The target was the MRH domain of autophagy-related protein 27 from Saccharomyces cerevisiae.

Target sequence: LSCEKHDVLKKYQVGKFSSLTSTERDTPPSTTIEKWWINVCEEHTVEPPEDCKKNDMLCGLTDVILPGKDAITTQIIDFDKNIGFNVEETESALTLTLKGATWGANSFDAKLEFQCNDNMKQDELTSHTWADKSIQLTLKGPSGCLK

Starting binder sequence: NYVFDVEKFRKEMAEIFEEMESGEGSAKKIKIKLIKLLGEMTKDVTEAKKQGDKDFDLFEVMDLFKNLAVLVVYYEEIFGVEIDMSDLFEFFFQ

All structures and binding outcomes here were computed, and none was measured.

## Mutant 1

With p.Arg10Glu, p.Glu21Phe and p.Asn67Phe in the binder, predicted binding was far weaker than for the starting design. In that design, Arg10 on helix 1 had hydrogen-bonded to the backbone of target Thr27 and Pro28, Glu21 had formed a salt bridge with target Lys69, and Asn67 on helix 3 had hydrogen-bonded to target Ser30. The mutant could not be placed reliably, so its new contacts were unknown.

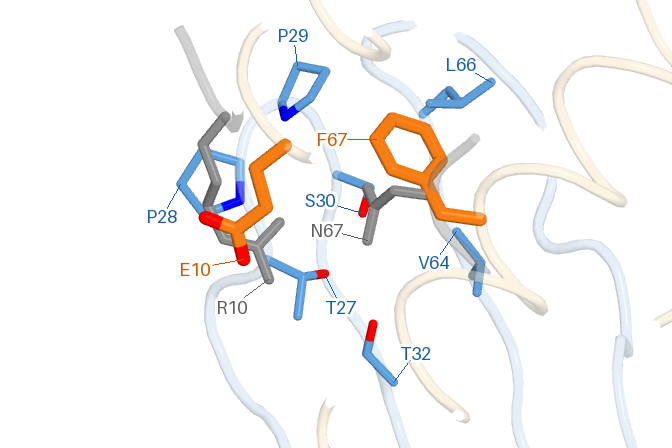
Binder p.Asn67Phe and p.Arg10Glu near target Thr27, Pro28 and Ser30, with old side chains gray, new ones orange and target residues blue. Here and below, any dashes link polar atoms that lie close in one sampled model; the discussion ignores those that don't recur across predictions.

## Mutant 2

Together, p.Phe59Trp, p.Phe93Trp and p.Gln94Ser were predicted to be neutral. On helix 3, the larger Trp59 kept phenylalanine's contact with target Trp130 and also reached Arg25 and Glu34. In the binder's tail, Trp93 still met target Trp103 but lost Gly104 and a backbone hydrogen bond to Ala105. Position 94 made no lasting contact either way. The starting design remained the running best.

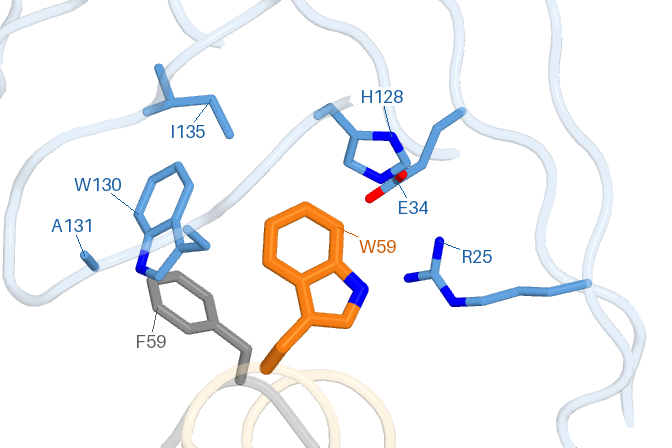
Binder p.Phe59Trp beside target Arg25, Glu34 and Trp130.

## Mutant 3

Predicted affinity decreased sharply with p.Ala14Tyr, p.Val70Met and p.Phe93Met, and no dependable binding arrangement emerged. Binder Val70, on helix 3, had sat against the hydrophobic target residues Val64, Leu66 and Ile72, while Ala14 on helix 1 had grazed target Pro29. Longer side chains may have crowded either site, although Phe93 also lost the ring it had laid against target Trp103.

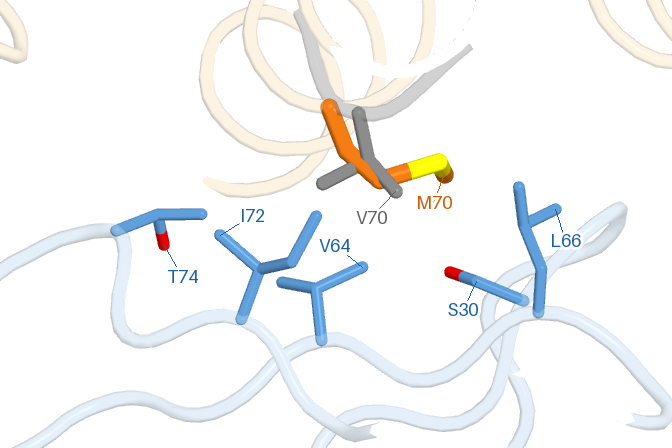
Binder p.Val70Met among target Val64, Leu66 and Ile72.

## Mutant 4

The combination p.Met13Gln, p.Val70Phe and p.Phe93Leu was expected to hurt binding severely. The model gave no trustworthy complex. Binder Met13 had offered a nonpolar surface to target Pro29, which glutamine would be less able to do. A second enlargement of Val70 again suggested limited room, but both mutants had also replaced Phe93.

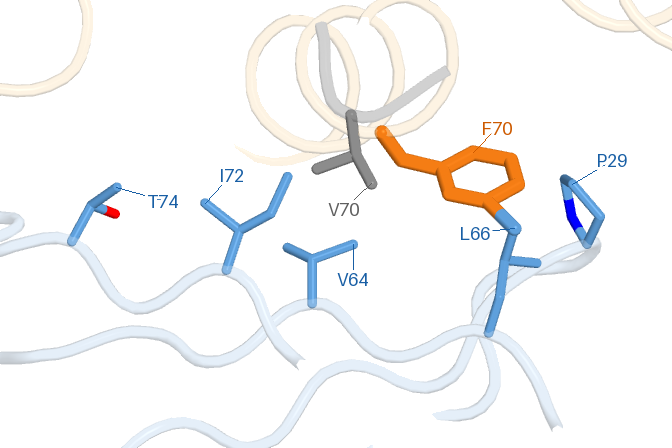
Binder p.Val70Phe near target Val64, Leu66 and Ile72.

## Mutant 5

The replacements p.Glu21Ile, p.Phe59Leu and p.Asp63Ser were predicted to be deleterious. Ile21 and Ser63 could not maintain the salt bridges to target Lys69 and Arg25, respectively, though Ser63 touched target Thr27. Leu59 only brushed target Trp130 and Arg25. The binder shifted, and its Leu71 left target Leu66. The lost charge pairs may have helped hold it in position.

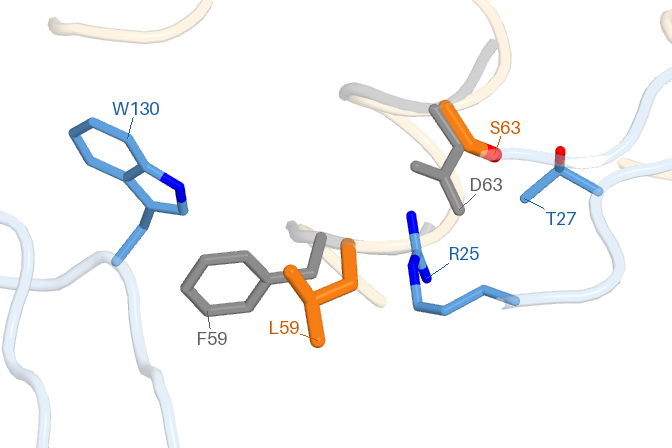
Binder p.Phe59Leu and p.Asp63Ser near target Arg25, Thr27 and Trp130, with the old binder laid onto the new pose.

## Mutant 6

For p.Ala14Asn, p.Phe17Glu and p.Val73Ala, predicted binding was much weaker, and the binder's placement was uncertain. Phe17 on helix 1 had covered target Pro29, Leu66 and Pro67, a nonpolar surface probably ill suited to a carboxylate. Val73 on helix 3 had rested against target Ile72, which alanine might not reach. The three replacements could not be judged separately.

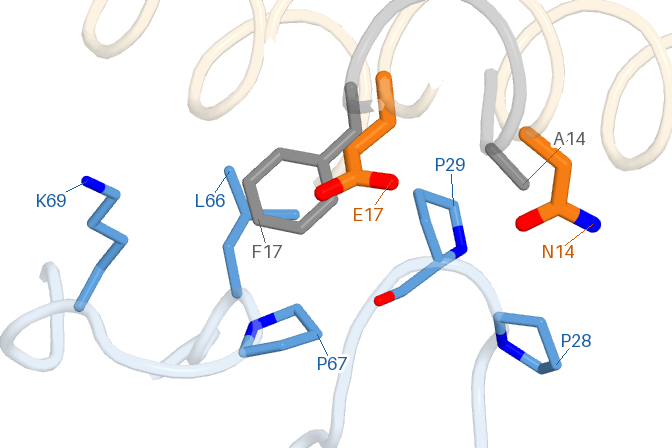
Binder p.Phe17Glu and p.Ala14Asn near target Pro29, Leu66 and Pro67.

## Mutant 7

Combining p.Met13Leu, p.Phe59Val and p.Val70Met was predicted to be highly damaging. No credible complex was obtained. This time binder Phe93 was intact, which strengthened the suspicion that a long side chain fitted poorly at position 70. However, Val59 might also have fallen short of target Trp130, and Leu13 changed the side chain facing target Pro29.

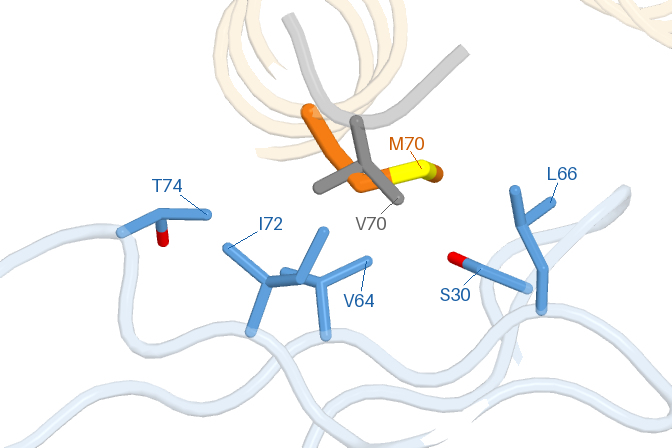
Binder p.Val70Met facing target Val64, Leu66 and Ile72.

## Mutant 8

The pair p.Arg10Glu and p.Glu21Asp was predicted to be tolerated, without displacing the running best. Asp21 preserved the salt bridge to target Lys69. Glu10 still touched target Pro28 but lost arginine's backbone hydrogen bonds, while binder Asn67 gained bonds to the same Thr27 and Pro28 backbone. Arg10 therefore seemed dispensable, pointing to the new phenylalanines as the likelier problem in mutant 1.

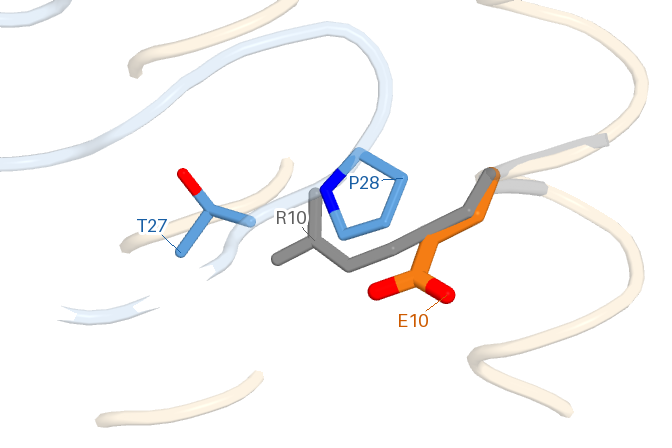
Binder p.Arg10Glu beside target Thr27 and Pro28.

## Mutant 9

With p.Phe17Ala and p.Met62Gln, predicted affinity decreased. Ala17 no longer engaged target Pro29, Leu66 and Pro67, and Gln62 on helix 3 gave up methionine's contact with target Trp103. Binder Arg10 and Lys66 also lost hydrogen bonds to target Thr27 and Gln75, respectively. New contacts from binder Asp63 and Asn67 to Thr27 apparently did not make up for these losses.

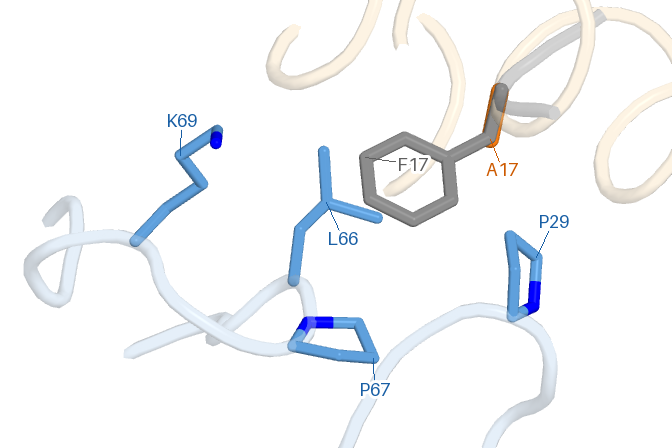
Binder p.Phe17Ala opposite target Pro29, Leu66 and Pro67.

## Mutant 10

Predicted binding was stronger with p.Arg10Val and p.Phe92Tyr. Val10 kept only a nonpolar contact with target Pro28. In the binder's tail, Phe92 had just skimmed target Trp103, whereas Tyr92 settled against it, hydrogen-bonded to the backbone of target Thr74 and used its own backbone to bond with target Asn106. The added hydroxyl may have secured the tail, though neither replacement was tried alone. This mutant became the running best.

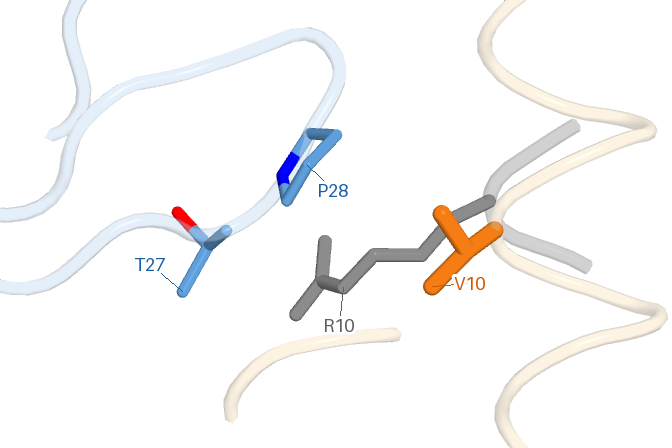
Binder p.Arg10Val next to target Thr27 and Pro28.

## Mutant 11

Adding p.Val10Phe, p.Ala14Thr and p.Phe59Gln was expected to help. Phe10 spread over target Thr27 as well as Pro28, while Thr14 lightly touched Pro28 and Pro29. Gln59 stayed against target Arg25 and hydrogen-bonded to His128 and Trp130, suggesting that this partly polar site suited an amide. Binder Leu58 and Met62 now lay against that tryptophan, although Tyr92 lost its hydrogen bonds. All three replacements were carried forward in the new running best.

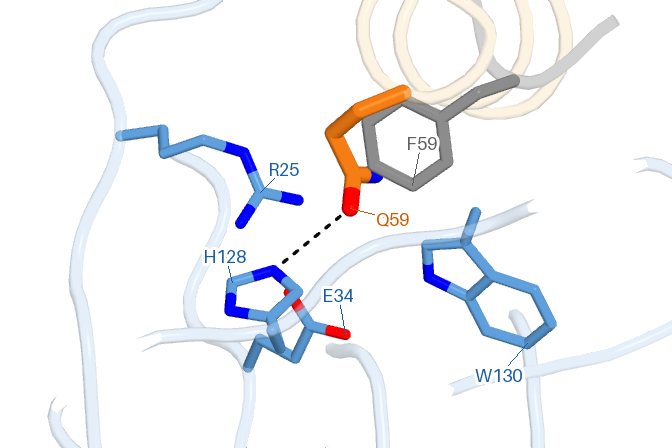
Binder p.Phe59Gln among target Arg25, His128 and Trp130.

## Mutant 12

The set p.Met62Val, p.Asn67Leu and p.Glu90Tyr was predicted to be deleterious relative to mutant 11. The shorter Val62 did not reach target Trp130. Leu67 exchanged hydrogen bonds to target Ser30 and the Thr27 and Pro28 backbone for contact with Pro29. Tyr90 on helix 4 found no steady partner, and binder Phe89 and Phe93 lost contacts with target Trp103 and Phe108, respectively. Any of these losses could have contributed.

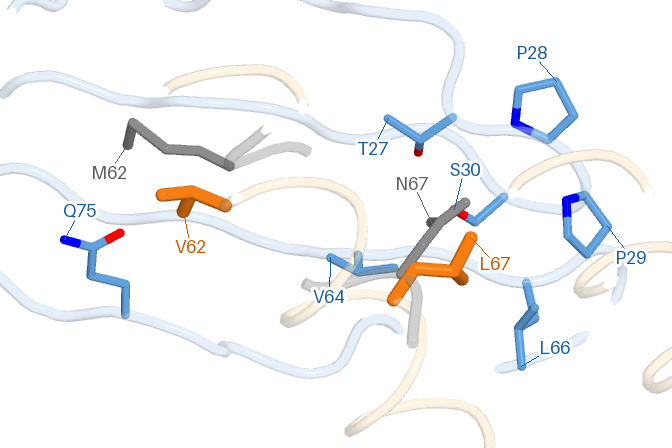
Binder p.Asn67Leu and p.Met62Val with target Thr27, Pro28, Pro29 and Ser30.

## Mutant 13

A large decrease in predicted affinity followed p.Thr14His, p.Val70Ser and p.Tyr74Phe, and the complex could not be modelled with confidence. Ser70 would bring a hydroxyl to the nonpolar target patch of Val64, Leu66 and Ile72. On the same helix, Phe74 lacked the hydroxyl with which tyrosine could hydrogen-bond to target Lys69. His14 also added bulk near target Pro28 and Pro29, so the cause remained open.

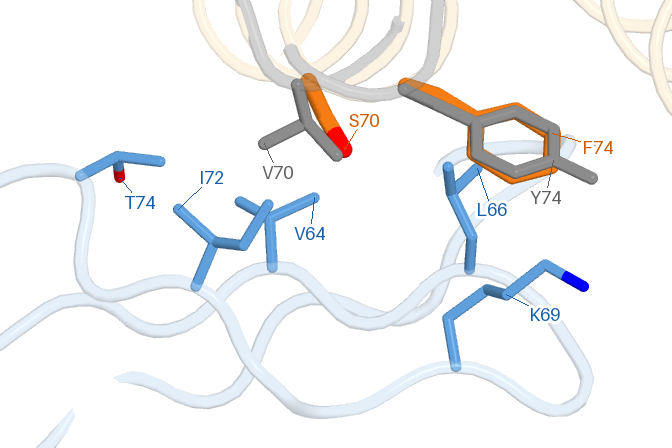
Binder p.Val70Ser and p.Tyr74Phe near target Val64, Leu66, Lys69 and Ile72, with the mutant laid onto the earlier design's pose.

## Mutant 14

Predicted binding hardly changed with p.Phe10Arg, p.Met13Glu and p.Phe91Asp. Arg10 only grazed target Pro28, giving up phenylalanine's fuller contact, while Glu13 leaned on target Pro29. Position 91 stayed off the target. Binder Asp63 came near the like-charged target Glu34, and binder Phe89 and Phe93 left target Trp103. The contacts did not explain why these changes cost so little. Mutant 11 remained the running best.

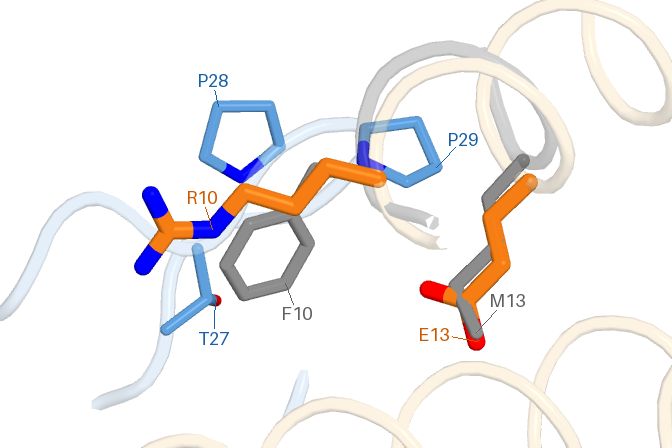
Binder p.Phe10Arg and p.Met13Glu beside target Thr27, Pro28 and Pro29.

## Mutant 15

Introducing p.Met13Asn, p.Leu58Phe and p.Phe89Tyr was predicted to be severely damaging. The binder found no well-defined position. Its Leu58 had fitted against target Trp130 and Ala131, and Phe89 on helix 4 against target Trp103, while Met13 had made only glancing contact. A rigid ring at 58 or a hydroxyl at 89 might have fitted poorly, but there were no reliable new contacts to check.

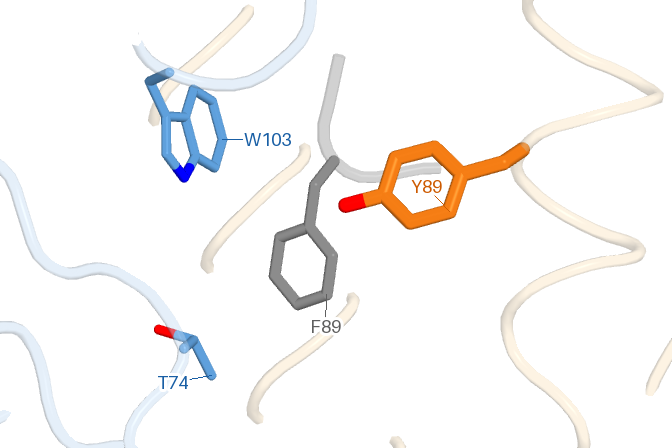
Binder p.Phe89Tyr near target Thr74 and Trp103, with the mutant laid onto the earlier design's pose.

## Mutant 16

With p.Leu58Met, p.Lys66Asn and p.Asn67Val, all on helix 3, predicted affinity increased. The flexible Met58 kept target Trp130 and Ala131 and extended to Asp132, which gained a salt bridge with binder Lys49. Asn66 hydrogen-bonded to both target Thr74 and Gln75, where lysine had bonded only to Gln75. Val67 gave up asparagine's hydrogen bonds and lightly touched the surface around target Ser30, so those bonds appeared dispensable. The three replacements were kept together as the running best.

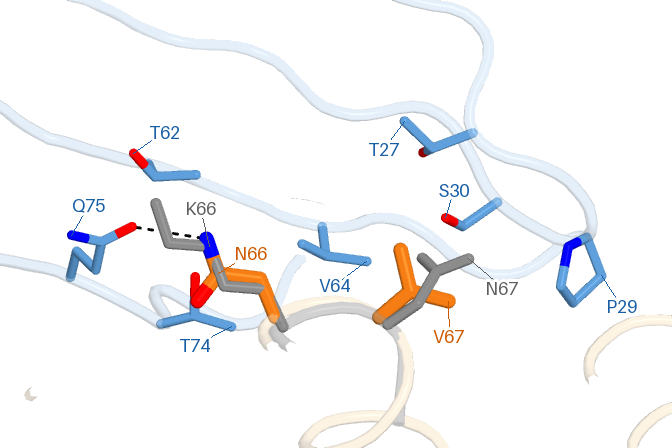
Binder p.Lys66Asn and p.Asn67Val near target Ser30, Thr74 and Gln75.

## Mutant 17

The replacements p.Ala69Glu and p.Val70Ala were predicted to be neutral. Ala70 retained target Val64 but lost Leu66 and Ile72, while Glu69 reached target Thr74, which alanine had not engaged. That gain may have offset the smaller hydrophobic contact. Position 70 thus seemed able to shrink while remaining nonpolar. Neither replacement was carried forward.

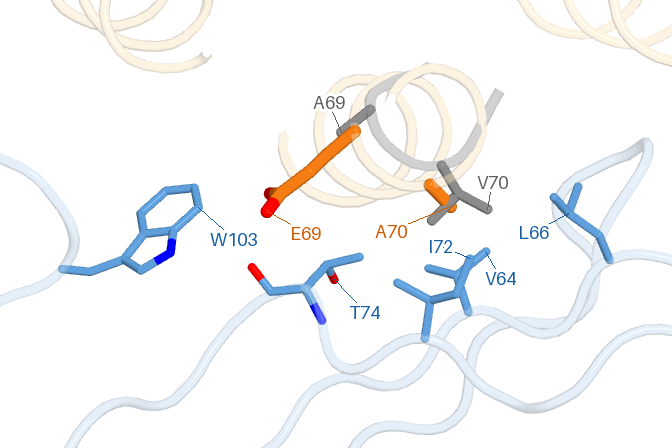
Binder p.Val70Ala and p.Ala69Glu near target Val64, Leu66, Ile72 and Thr74.

## Overall best design

Mutant 16 was the overall best, with a confidently modelled interface and far stronger predicted binding than the starting design. It carried p.Arg10Phe, p.Ala14Thr, p.Leu58Met, p.Phe59Gln, p.Lys66Asn, p.Asn67Val and p.Phe92Tyr.

Final binder sequence: NYVFDVEKFFKEMTEIFEEMESGEGSAKKIKIKLIKLLGEMTKDVTEAKKQGDKDFDMQEVMDLFNVLAVLVVYYEEIFGVEIDMSDLFEFYFQ

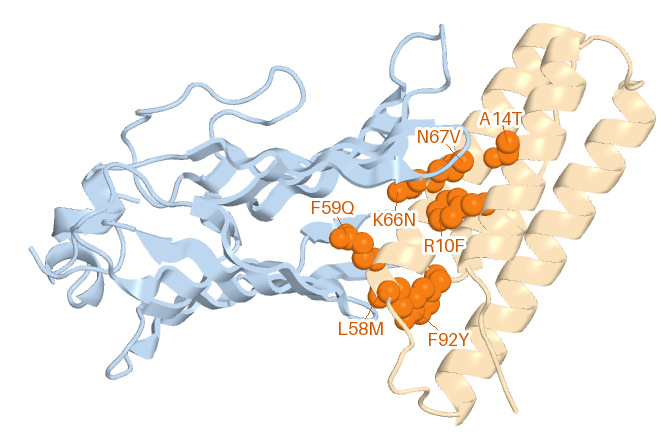
The whole final complex, with the target pale blue, the binder pale orange and side chains that differ from the start as orange spheres.

## What the predictions favored

Because replacements always came in groups, each preference was an inference. The predictions favored nonpolar cover for target Pro29, Val64, Leu66, Pro67 and Ile72, supplied by a large ring at binder 17, a small nonpolar residue at 70, and Leu71, Val73 and Tyr74. Around target Trp130 they favored methionines at binder 58 and 62, with Gln59 hydrogen-bonding to target Arg25 and His128.

They also favored acids at binder 21 and 63 opposite target Lys69 and Arg25, Lys49 opposite target Asp132, and a short amide at 66 for target Thr74 and Gln75. Binder position 10 accepted varied chemistry, and 67 accommodated asparagine or valine. Tyr92 arrived with a predicted gain, but its hydrogen bonds did not persist.

The changes to avoid, judging from the mutants with weaker predicted binding, were enlarging binder position 70 or making it polar, removing the ring at 17, replacing the acids at 21 and 63 with uncharged residues, replacing Met62, and placing leucine or valine at 59 or bulky residues at 67.